# Antibody variants against a bacterial A-adding tRNA nucleotidyltransferase

Target, the A-adding tRNA nucleotidyltransferase: MLVRERMSSPVVTIPRDADYQGALALMQEKRLRRLPVVDRDRRLVGIVAERDLLLAATRYPRAGVDVGEFMATRLVTATPGMDLTGAARLMLEHRVGGLPVLDNGALVGIITESDIFRRFVETQDGA

Starting Fv, with heavy (HC) and light (LC) chains each numbered sequentially: VH: QVQLVQSGAEVKKPGASVKVSCKAFGYTFTDYQIHWVRQAPGQGLEWVGWINPDSGSTNYAQKFQGRVTMTRDTSISTAYMELSRLRSDDTAVYYCARLHKSFWLFEIWGQGTMVTVSS VL: DIQMTQSPSSVSASVGDRVTIACRASESISVNLNWYQQRPGKAPQLLIYAASMLQSGVPSRFSGSGSGTDFTLTINSLQPEDFATYYCQQGQGTTWTFGGGTKLEIK

Predicted starting complex, target first:
């Protein structure tokens, strides 16, 4: 089972210089826990978690603070051809709940713990 | 107040060029991409391209590649779109629009510039 | 390029009617679909973004739904100021495309 078979694609993204409130509103409305952050050329520059933006809301309630101030920039990524087990090991090793998926440098998806757990449940139900 | 103000209407002959300006007010010009969208009379909206005013980087719709040039002058907060080798089917209102800071959409638009190409 | 197909191209309706406008993408755009209203002689104005999020200042009679390839804009209880042309726009691809527009006319 490959990452491309379970990843969310196409991805919802947010610009680095977006206000964190806008990103949080988008995440809450679309029920997203992770959001890839891109520059104005749509190149991947980070990832944010909903919990980081919820924390930002309690500490910095004023408008105008960029999502880029809260994003993770040391990115762990997957490829579409990676095995789901490989993606799961990366998530465990790096203590992250989701990986942006790159194909030759282009952002093509996101794979999360939930995607992996859903596949695991499906294989157990089949037995 | 955030706004984009465009240059006045132009009448051109086939084969000529036109240069439309788009001056930004009320915000930091270099922080936002400027997109150009045109609309032929009675027709829909058609994306022409964008410029990043900070870097000068551009991206053009394939249909316009080789005929359109987008530039800017950051000292006067103004973006330009130049379209060459004009044809009658280039007759349209040309809008500039600012890319939203948080979403892939256009909230702030210029008033439009009518370009008429006739012999 | 992602092609956007809008239907119908025009619709006649009366004040108070419910109107639904459809937009279809040639490939999945997830929720990256925006709706604009354009009055004659004016620039487009944003109504809805991310398929369903209502822009500030837009009346609640406007709503949007959909994901993937199929999207709708709904106007409940049509008002006189709603007679305009409506465009969808995809924000997923590296190029930007609009639907062909839907002209809403008074019956």
């Amino acid at each position: 089972m490959l990452v491309r078979e379970r990843m969310s694609s196409p991805v919802v993204t947010i610009p680095r210089d977006a206000d964190y409130q806008g990103a949080l509103a988008l995440m809450q409305e679309k029920r997203l826990r992770r959001l890839p952050v891109v520059d104005r050329d749509r190149r991947l520059v980070g990832i944010v978690a909903e919990r980081d933006l919820l924390l930002a809301a309690t500490r910095y309630p004023r408008a105008g603070v960029d999502v880029g101030e809260f994003m993770a920039t040391r990115l762990v990524t997957a490829t579409p051809g990676m095995d789901l087990t490989g993606a799961a090991r990366l998530m465990l090793e790096h203590r992250v709940g989701g990986l942006p998926v790159l194909d030759n440098g282009a952002l093509v998806g996101i794979i999360t713990e939930s995607d992996i757990f859903r596949r695991f449940v499906e294989t157990q139900d089949g037995a | 107040q955030v706004q984009l103000v465009q240059s006045g209407a132009e009448v051109k002959k086939p084969g000529a060029s036109v240069k439309v300006s788009c001056k930004a007010f009320g915000y930091t010009f270099t922080d936002y991409q400027i997109h150009w969208v045109r609309q032929a009379p009675g027709q829909g909206l058609e994306w022409v391209g964008w410029i990043n005013p900070d870097s000068g980087s551009t991206n053009y719709a394939q249909k316009f590649q080789g005929r359109v040039t987008m530039t800017r002058d950051t000292s006067i907060s103004t973006a330009y779109m130049e379209l060459s080798r004009l044809r009658s089917d280039d007759t349209a209102v040309y809008y500039c629009a600012r890319l939203h800071k948080s979403f892939w959409l256009f909230e702030i638009w210029g008033q439009g510039t009518m370009v008429t190409v006739s012999s | 390029d992602i092609q956007m197909t809008q239907s119908p191209s025009s619709v006649s309706a009366s004040v108070g009617d419910r109107v639904t406008i459809a937009c279809r993408a040639s490939e999945s755009i997830s929720v990256n679909l925006n709706w604009y209203q354009q009055r004659p002689g004016k620039a487009p104005q944003l109504l809805i973004y991310a398929a369903s999020m209502l822009q500030s200042g837009v009346p609640s009679r406007f709503s949007g739904s959909g994901s993937g390839t199929d999207f709708t804009l709904t106007i409940n209880s049509l008002q006189p100021e709603d007679f305009a042309t409506y465009y969808c726009q995809q924000g997923q691809g590296t190029t930007w495309t609009f639907g062909g527009g839907t002209k809403l006319e008074i019956k």

None of these antibodies has been made or assayed; all structures and binding effects are predictions.

1. How does the starting design respond to HC Y32W in CDR-H1 together with HC S102E in CDR-H3? Result: Predicted affinity falls, and the start remains the incumbent. The changes enlarge an aromatic ring and add a negative charge, but neither antibody can be placed reliably on the target, so contacts cannot explain the difference.

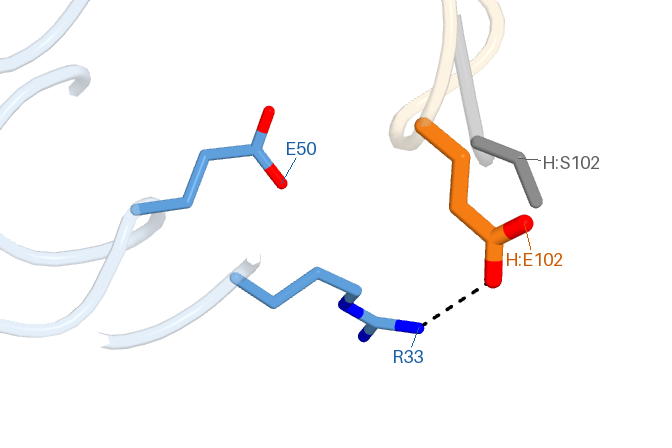
HC S102E near target R33 and E50, with the old binder laid onto the new pose, the old side chain gray, the new one orange and target residues blue. The close-ups each come from a single predicted structure, whose polar contacts are dashed; the text follows the consensus of the predictions, so the two can differ.

2. What follows from pairing HC K101V in CDR-H3 with LC S52Q in CDR-L2? Result: This candidate is predicted to bind worse than the incumbent. A long, positive side chain becomes short and hydrophobic, while a small polar one lengthens. The binding geometry is uncertain, and the effects cannot be separated.

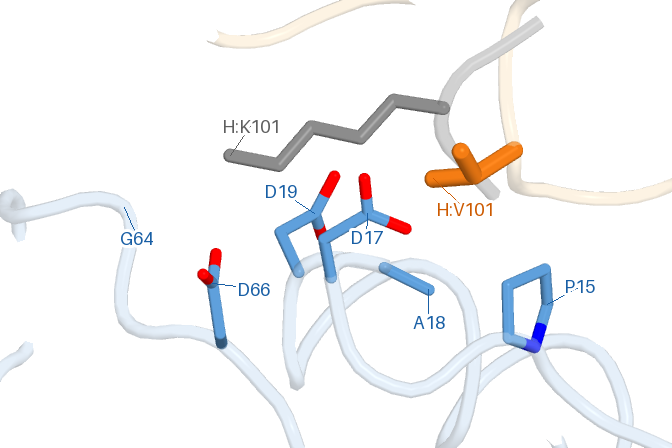
HC K101V with target P15, D17, A18, D19, G64 and D66.

3. Does HC Q33Y in CDR-H1 help or hurt? Result: The change is computed to be unfavorable. A flexible amide gives way to a bulky aromatic ring, but without a trustworthy model of either complex the cause stays open.

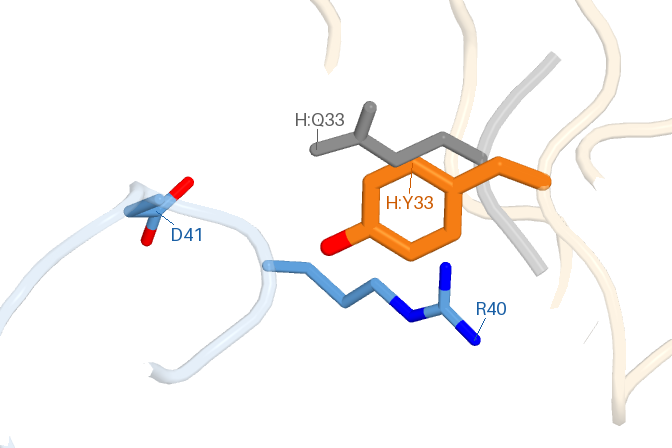
HC Q33Y beside target R40 and D41.

4. How does a candidate with HC S102F and HC W104V, both in CDR-H3, compare with the incumbent? Result: It is expected to be a weaker binder. The loop gains an aromatic ring at one position and loses one at another. Its placement is unresolved, and neither change can be blamed alone.

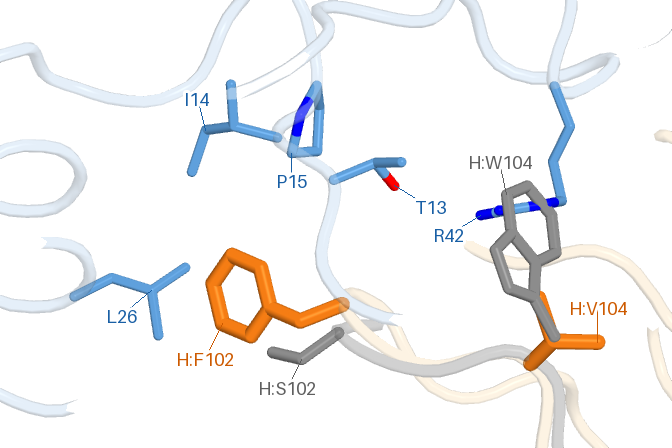
HC S102F and HC W104V with target T13, I14, P15, L26 and R42, the old binder overlaid on the new pose.

5. What happens when CDR-H3 takes HC S102R and HC F103H? Result: Predicted affinity falls, leaving the start as the incumbent. The loop gains positive charge and trades a hydrophobic ring for a polar one, but the modelled complex is too uncertain to show which matters.

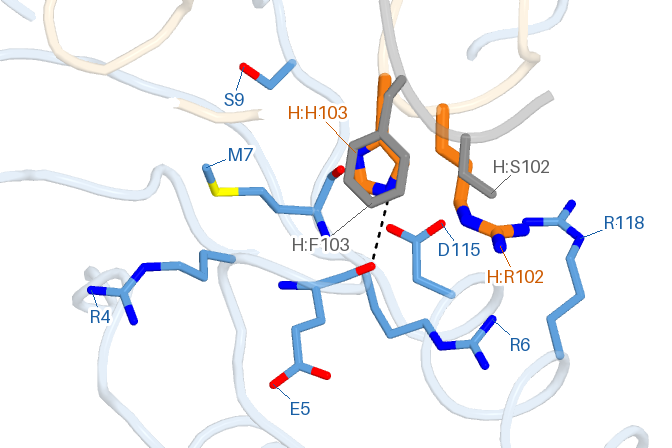
HC S102R and HC F103H near target R4, E5, R6, D115 and R118, the old binder overlaid on the new pose.

6. What is the effect of HC T30Q in CDR-H1 combined with LC W96Y in CDR-L3? Result: Predicted affinity rises sharply, and both changes carry forward in a new incumbent. The previously uncertain complex now has a well-defined arrangement. LC Y96 hydrogen-bonds to target R42, whereas HC Q30 only grazes target R40. Tyrosine's hydroxyl can accept a hydrogen bond from arginine, which makes the LC change the likelier contributor, although no candidate isolates it.

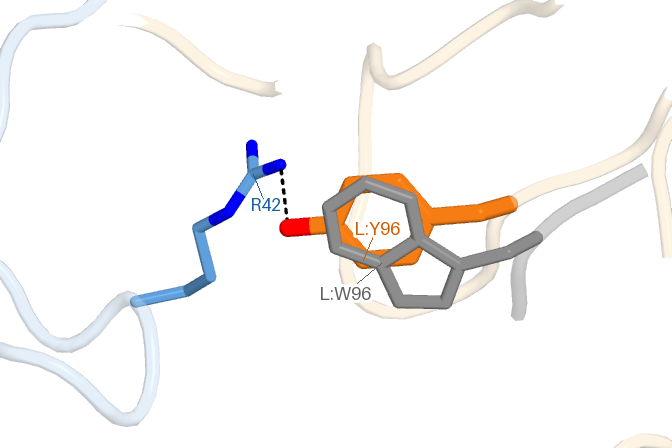
LC W96Y beside target R42.

7. How does HC L99E in CDR-H3 fare? Result: It is computed to be favorable and joins the incumbent. The leucine has no consistent target contact, while the glutamate forms a salt bridge with target R40. That arginine also gains packing from HC Q33 and hydrogen bonds from the backbones of HC H100 and K101. Meanwhile HC D31 loses its salt bridge and backbone hydrogen bond to it, and HC S57 loses a hydrogen bond to target D41. The new acid plausibly draws target R40 toward CDR-H3.

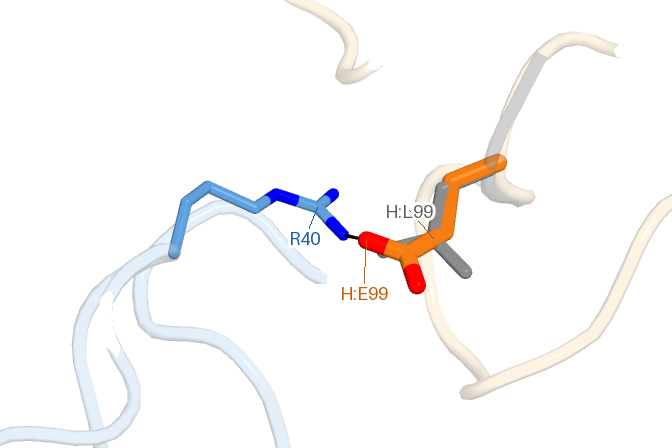
HC L99E beside target R40.

8. What does LC G91S in CDR-L3 do? Result: The candidate is predicted to bind better and becomes the incumbent. The glycine backbone hydrogen-bonds to target R42, yet the serine makes no lasting target contact. Elsewhere, HC W50 now rests against target D41, HC S55 hydrogen-bonds to it, and HC N52 meets target R40. The salt bridge from HC E99 to target R40 disappears, as does LC S28's contact with target P10. Local contacts do not explain the gain; serine may restrict the loop and shift the wider fit.

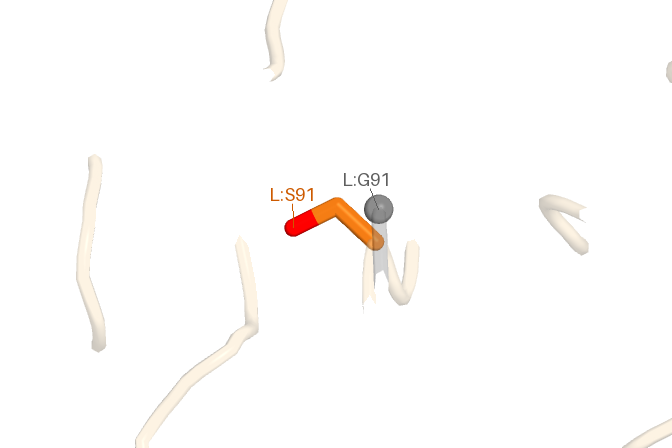
LC G91S, with no target residue near enough to draw.

9. Which way does HC W104L in CDR-H3 move predicted affinity? Result: It falls steeply, and the incumbent stays. The tryptophan lies against target I14, P15, V38 and R42, and the residue hydrogen-bonds to the backbone and side chain of target T13. With leucine, the antibody no longer docks convincingly. Leucine is hydrophobic too, but it lacks the broad ring and its NH donor, which this site probably needs.

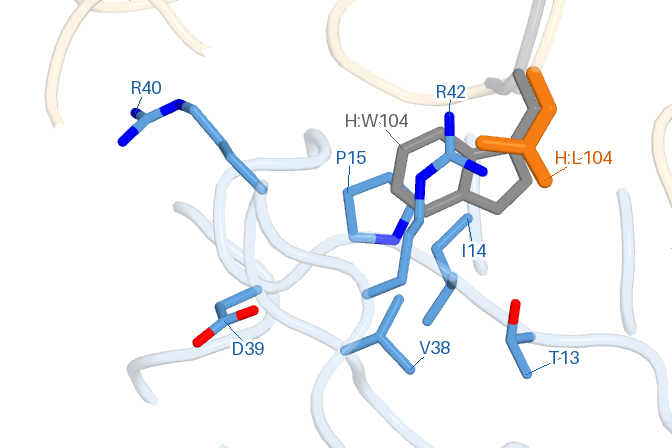
HC W104L among target T13, I14, P15, V38 and R42.

10. What comes of LC S30K in CDR-L1? Result: The candidate is expected to be a much weaker binder than the incumbent. The serine sits against target P10, and with lysine no dependable binding arrangement emerges. A long, charged side chain may fit poorly so close to the proline, though there are no reliable new contacts to confirm this.

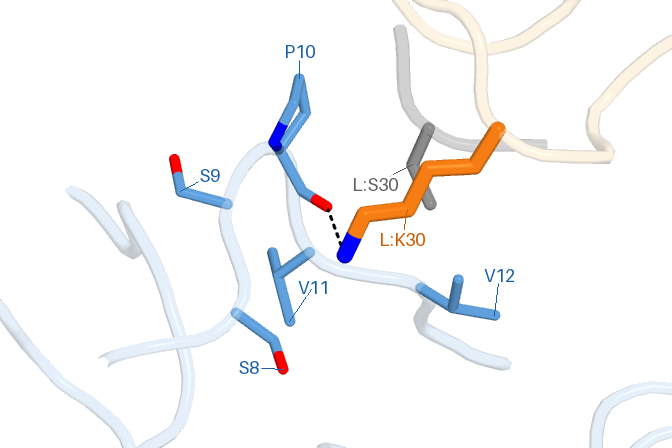
LC S30K alongside target S8, S9, P10, V11 and V12.

11. How does HC K101S in CDR-H3 compare with the incumbent? Result: It is predicted to bind worse and is set aside. The lysine forms salt bridges with target D19 and D66 and hydrogen-bonds to the backbone of target D17. Serine keeps only the hydrogen bond from its own backbone to target R40, and HC F103 also loses contact with target I14. This acidic patch appears to reward lysine's reach and charge, consistent with candidate 2, which also removes it.

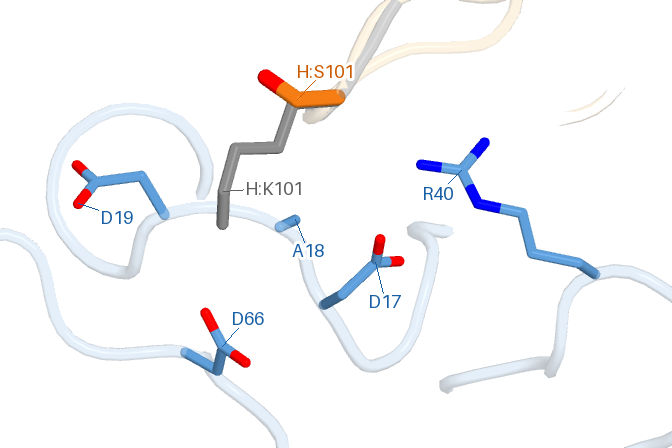
HC K101S with target D17, A18, D19, R40 and D66.

12. Does HC S55Y in CDR-H2 help or hurt? Result: Predicted affinity falls, so serine stays. Its hydrogen bond to target D41 is replaced by a glancing contact from tyrosine. HC S57 picks up a hydrogen bond to that aspartate, but HC N52 stops packing against target R40, and the LC G93 backbone loses its bond to target R42. The ring probably carries the hydroxyl too far out to do serine's job.

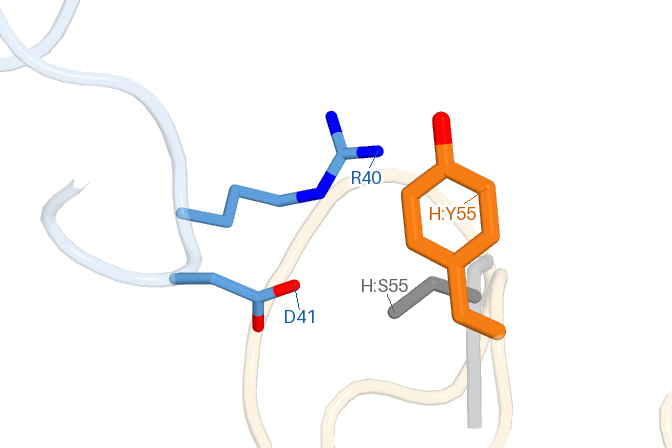
HC S55Y beside target R40 and D41.

13. What is the effect of HC S57R in CDR-H2? Result: Predicted affinity is about unchanged, and the incumbent is retained. The serine only brushes target D41. Arginine packs against that residue but also brings its positive charge near target R43, so added contact and repulsion may roughly cancel.

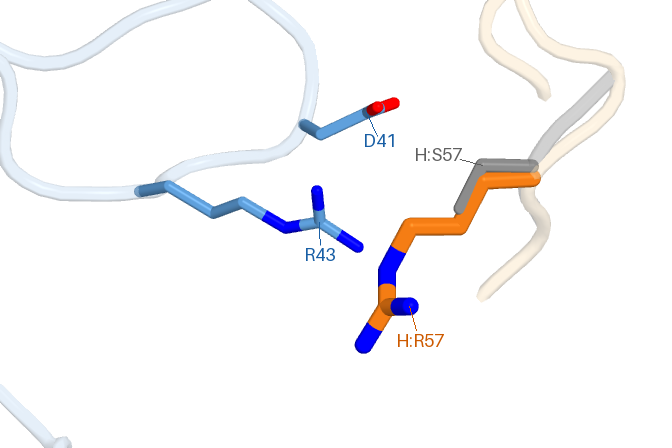
HC S57R with target D41 and R43.

14. How does the incumbent respond to LC S52R in CDR-L2? Result: The change is computed to be strongly unfavorable and is dropped. Serine hydrogen-bonds to target K30. Arginine instead forms a salt bridge with target E29 while placing a positive charge close to that lysine. HC E99 regains its salt bridge with target R40, but packing is lost between HC W50 and target D41 and between HC N52 and target R40. Repulsion and the lost contacts seem to outweigh the new ion pairs.

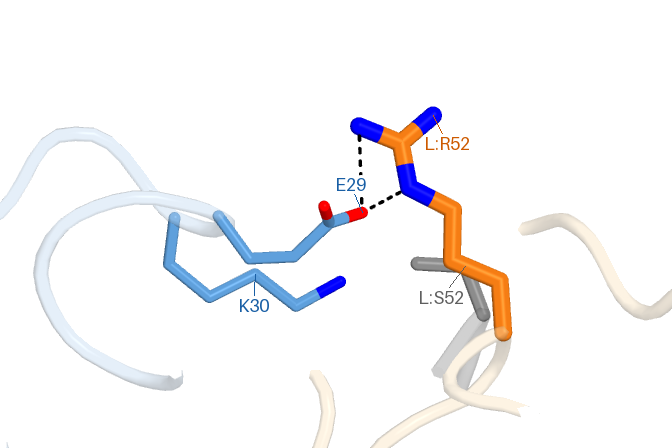
LC S52R beside target E29 and K30.

15. What happens with HC S57D in CDR-H2 plus LC G93A in CDR-L3? Result: The pair is predicted to bind far worse than the incumbent, and neither change is kept. HC D57 loses serine's marginal contact with target D41, while LC A93 preserves the backbone hydrogen bond to target R42. HC K101 gains packing against target D17, and hydrogen bonds appear from LC S52 to target E29 and from the LC S91 backbone to target R42. However, HC W50 comes away from target D41, and HC N52 loses its hold on target R40 and D41. An acid near target D41 may unsettle CDR-H2, but the alanine could also contribute.

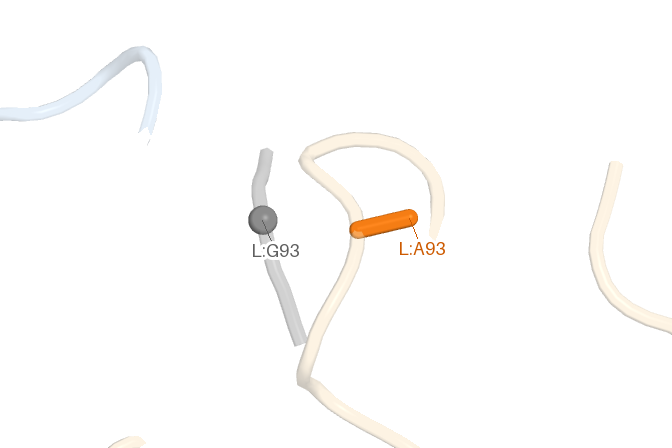
LC G93A, the old binder overlaid on the new pose, with no target residue near enough to draw.

The best design overall is candidate 8, which carries HC T30Q, HC L99E, LC G91S and LC W96Y. It is predicted to bind far better than the start, through a confidently modelled interface.

Its sequence: VH: QVQLVQSGAEVKKPGASVKVSCKAFGYTFQDYQIHWVRQAPGQGLEWVGWINPDSGSTNYAQKFQGRVTMTRDTSISTAYMELSRLRSDDTAVYYCAREHKSFWLFEIWGQGTMVTVSS VL: DIQMTQSPSSVSASVGDRVTIACRASESISVNLNWYQQRPGKAPQLLIYAASMLQSGVPSRFSGSGSGTDFTLTINSLQPEDFATYYCQQSQGTTYTFGGGTKLEIK

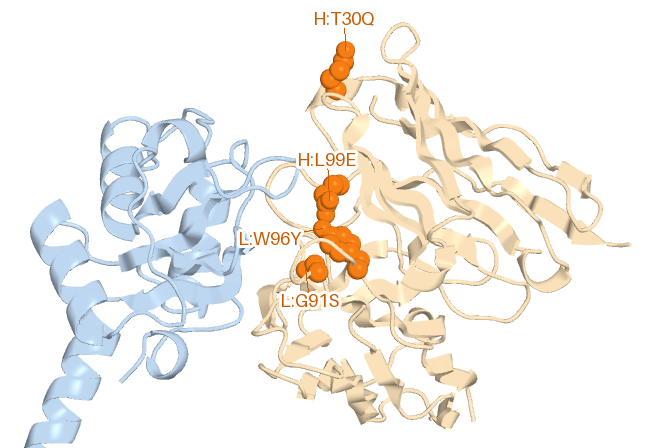
The whole final complex, with the target pale blue, the binder pale orange and side chains that differ from the start as orange spheres.

The predictions favor a binder anchored by CDR-H3. It wants tryptophan at HC 104 against target I14, P15, V38 and R42, and a long, positive side chain at HC 101 reaching target D19 and D66. Between them, HC F103 supplies a hydrophobic ring against target I14, G22 and L26, although no candidate changes it alone.

Around the target loop from R40 to R42, the models favor well-placed polar groups. In the best design, the acid at HC 99 pairs with target R42, which also hydrogen-bonds to the tyrosine at LC 96. HC Q33 bonds to target R40, while HC N52 and the small HC S55 bond to target D41, with HC W50 packed alongside. Serine is also preferred at LC 30 against target P10, at LC 52 beside target K30, and at LC 91, where its benefit appears indirect.

The predictions argue against shrinking HC W104, removing the charge of HC K101, or putting tyrosine at HC 33 or HC 55. They also disfavor long, positive side chains at LC 30 and LC 52. Near this target's closely mixed acids and bases, a new charge is best judged by all its neighbors, since even an added salt bridge can accompany a large fall in predicted affinity.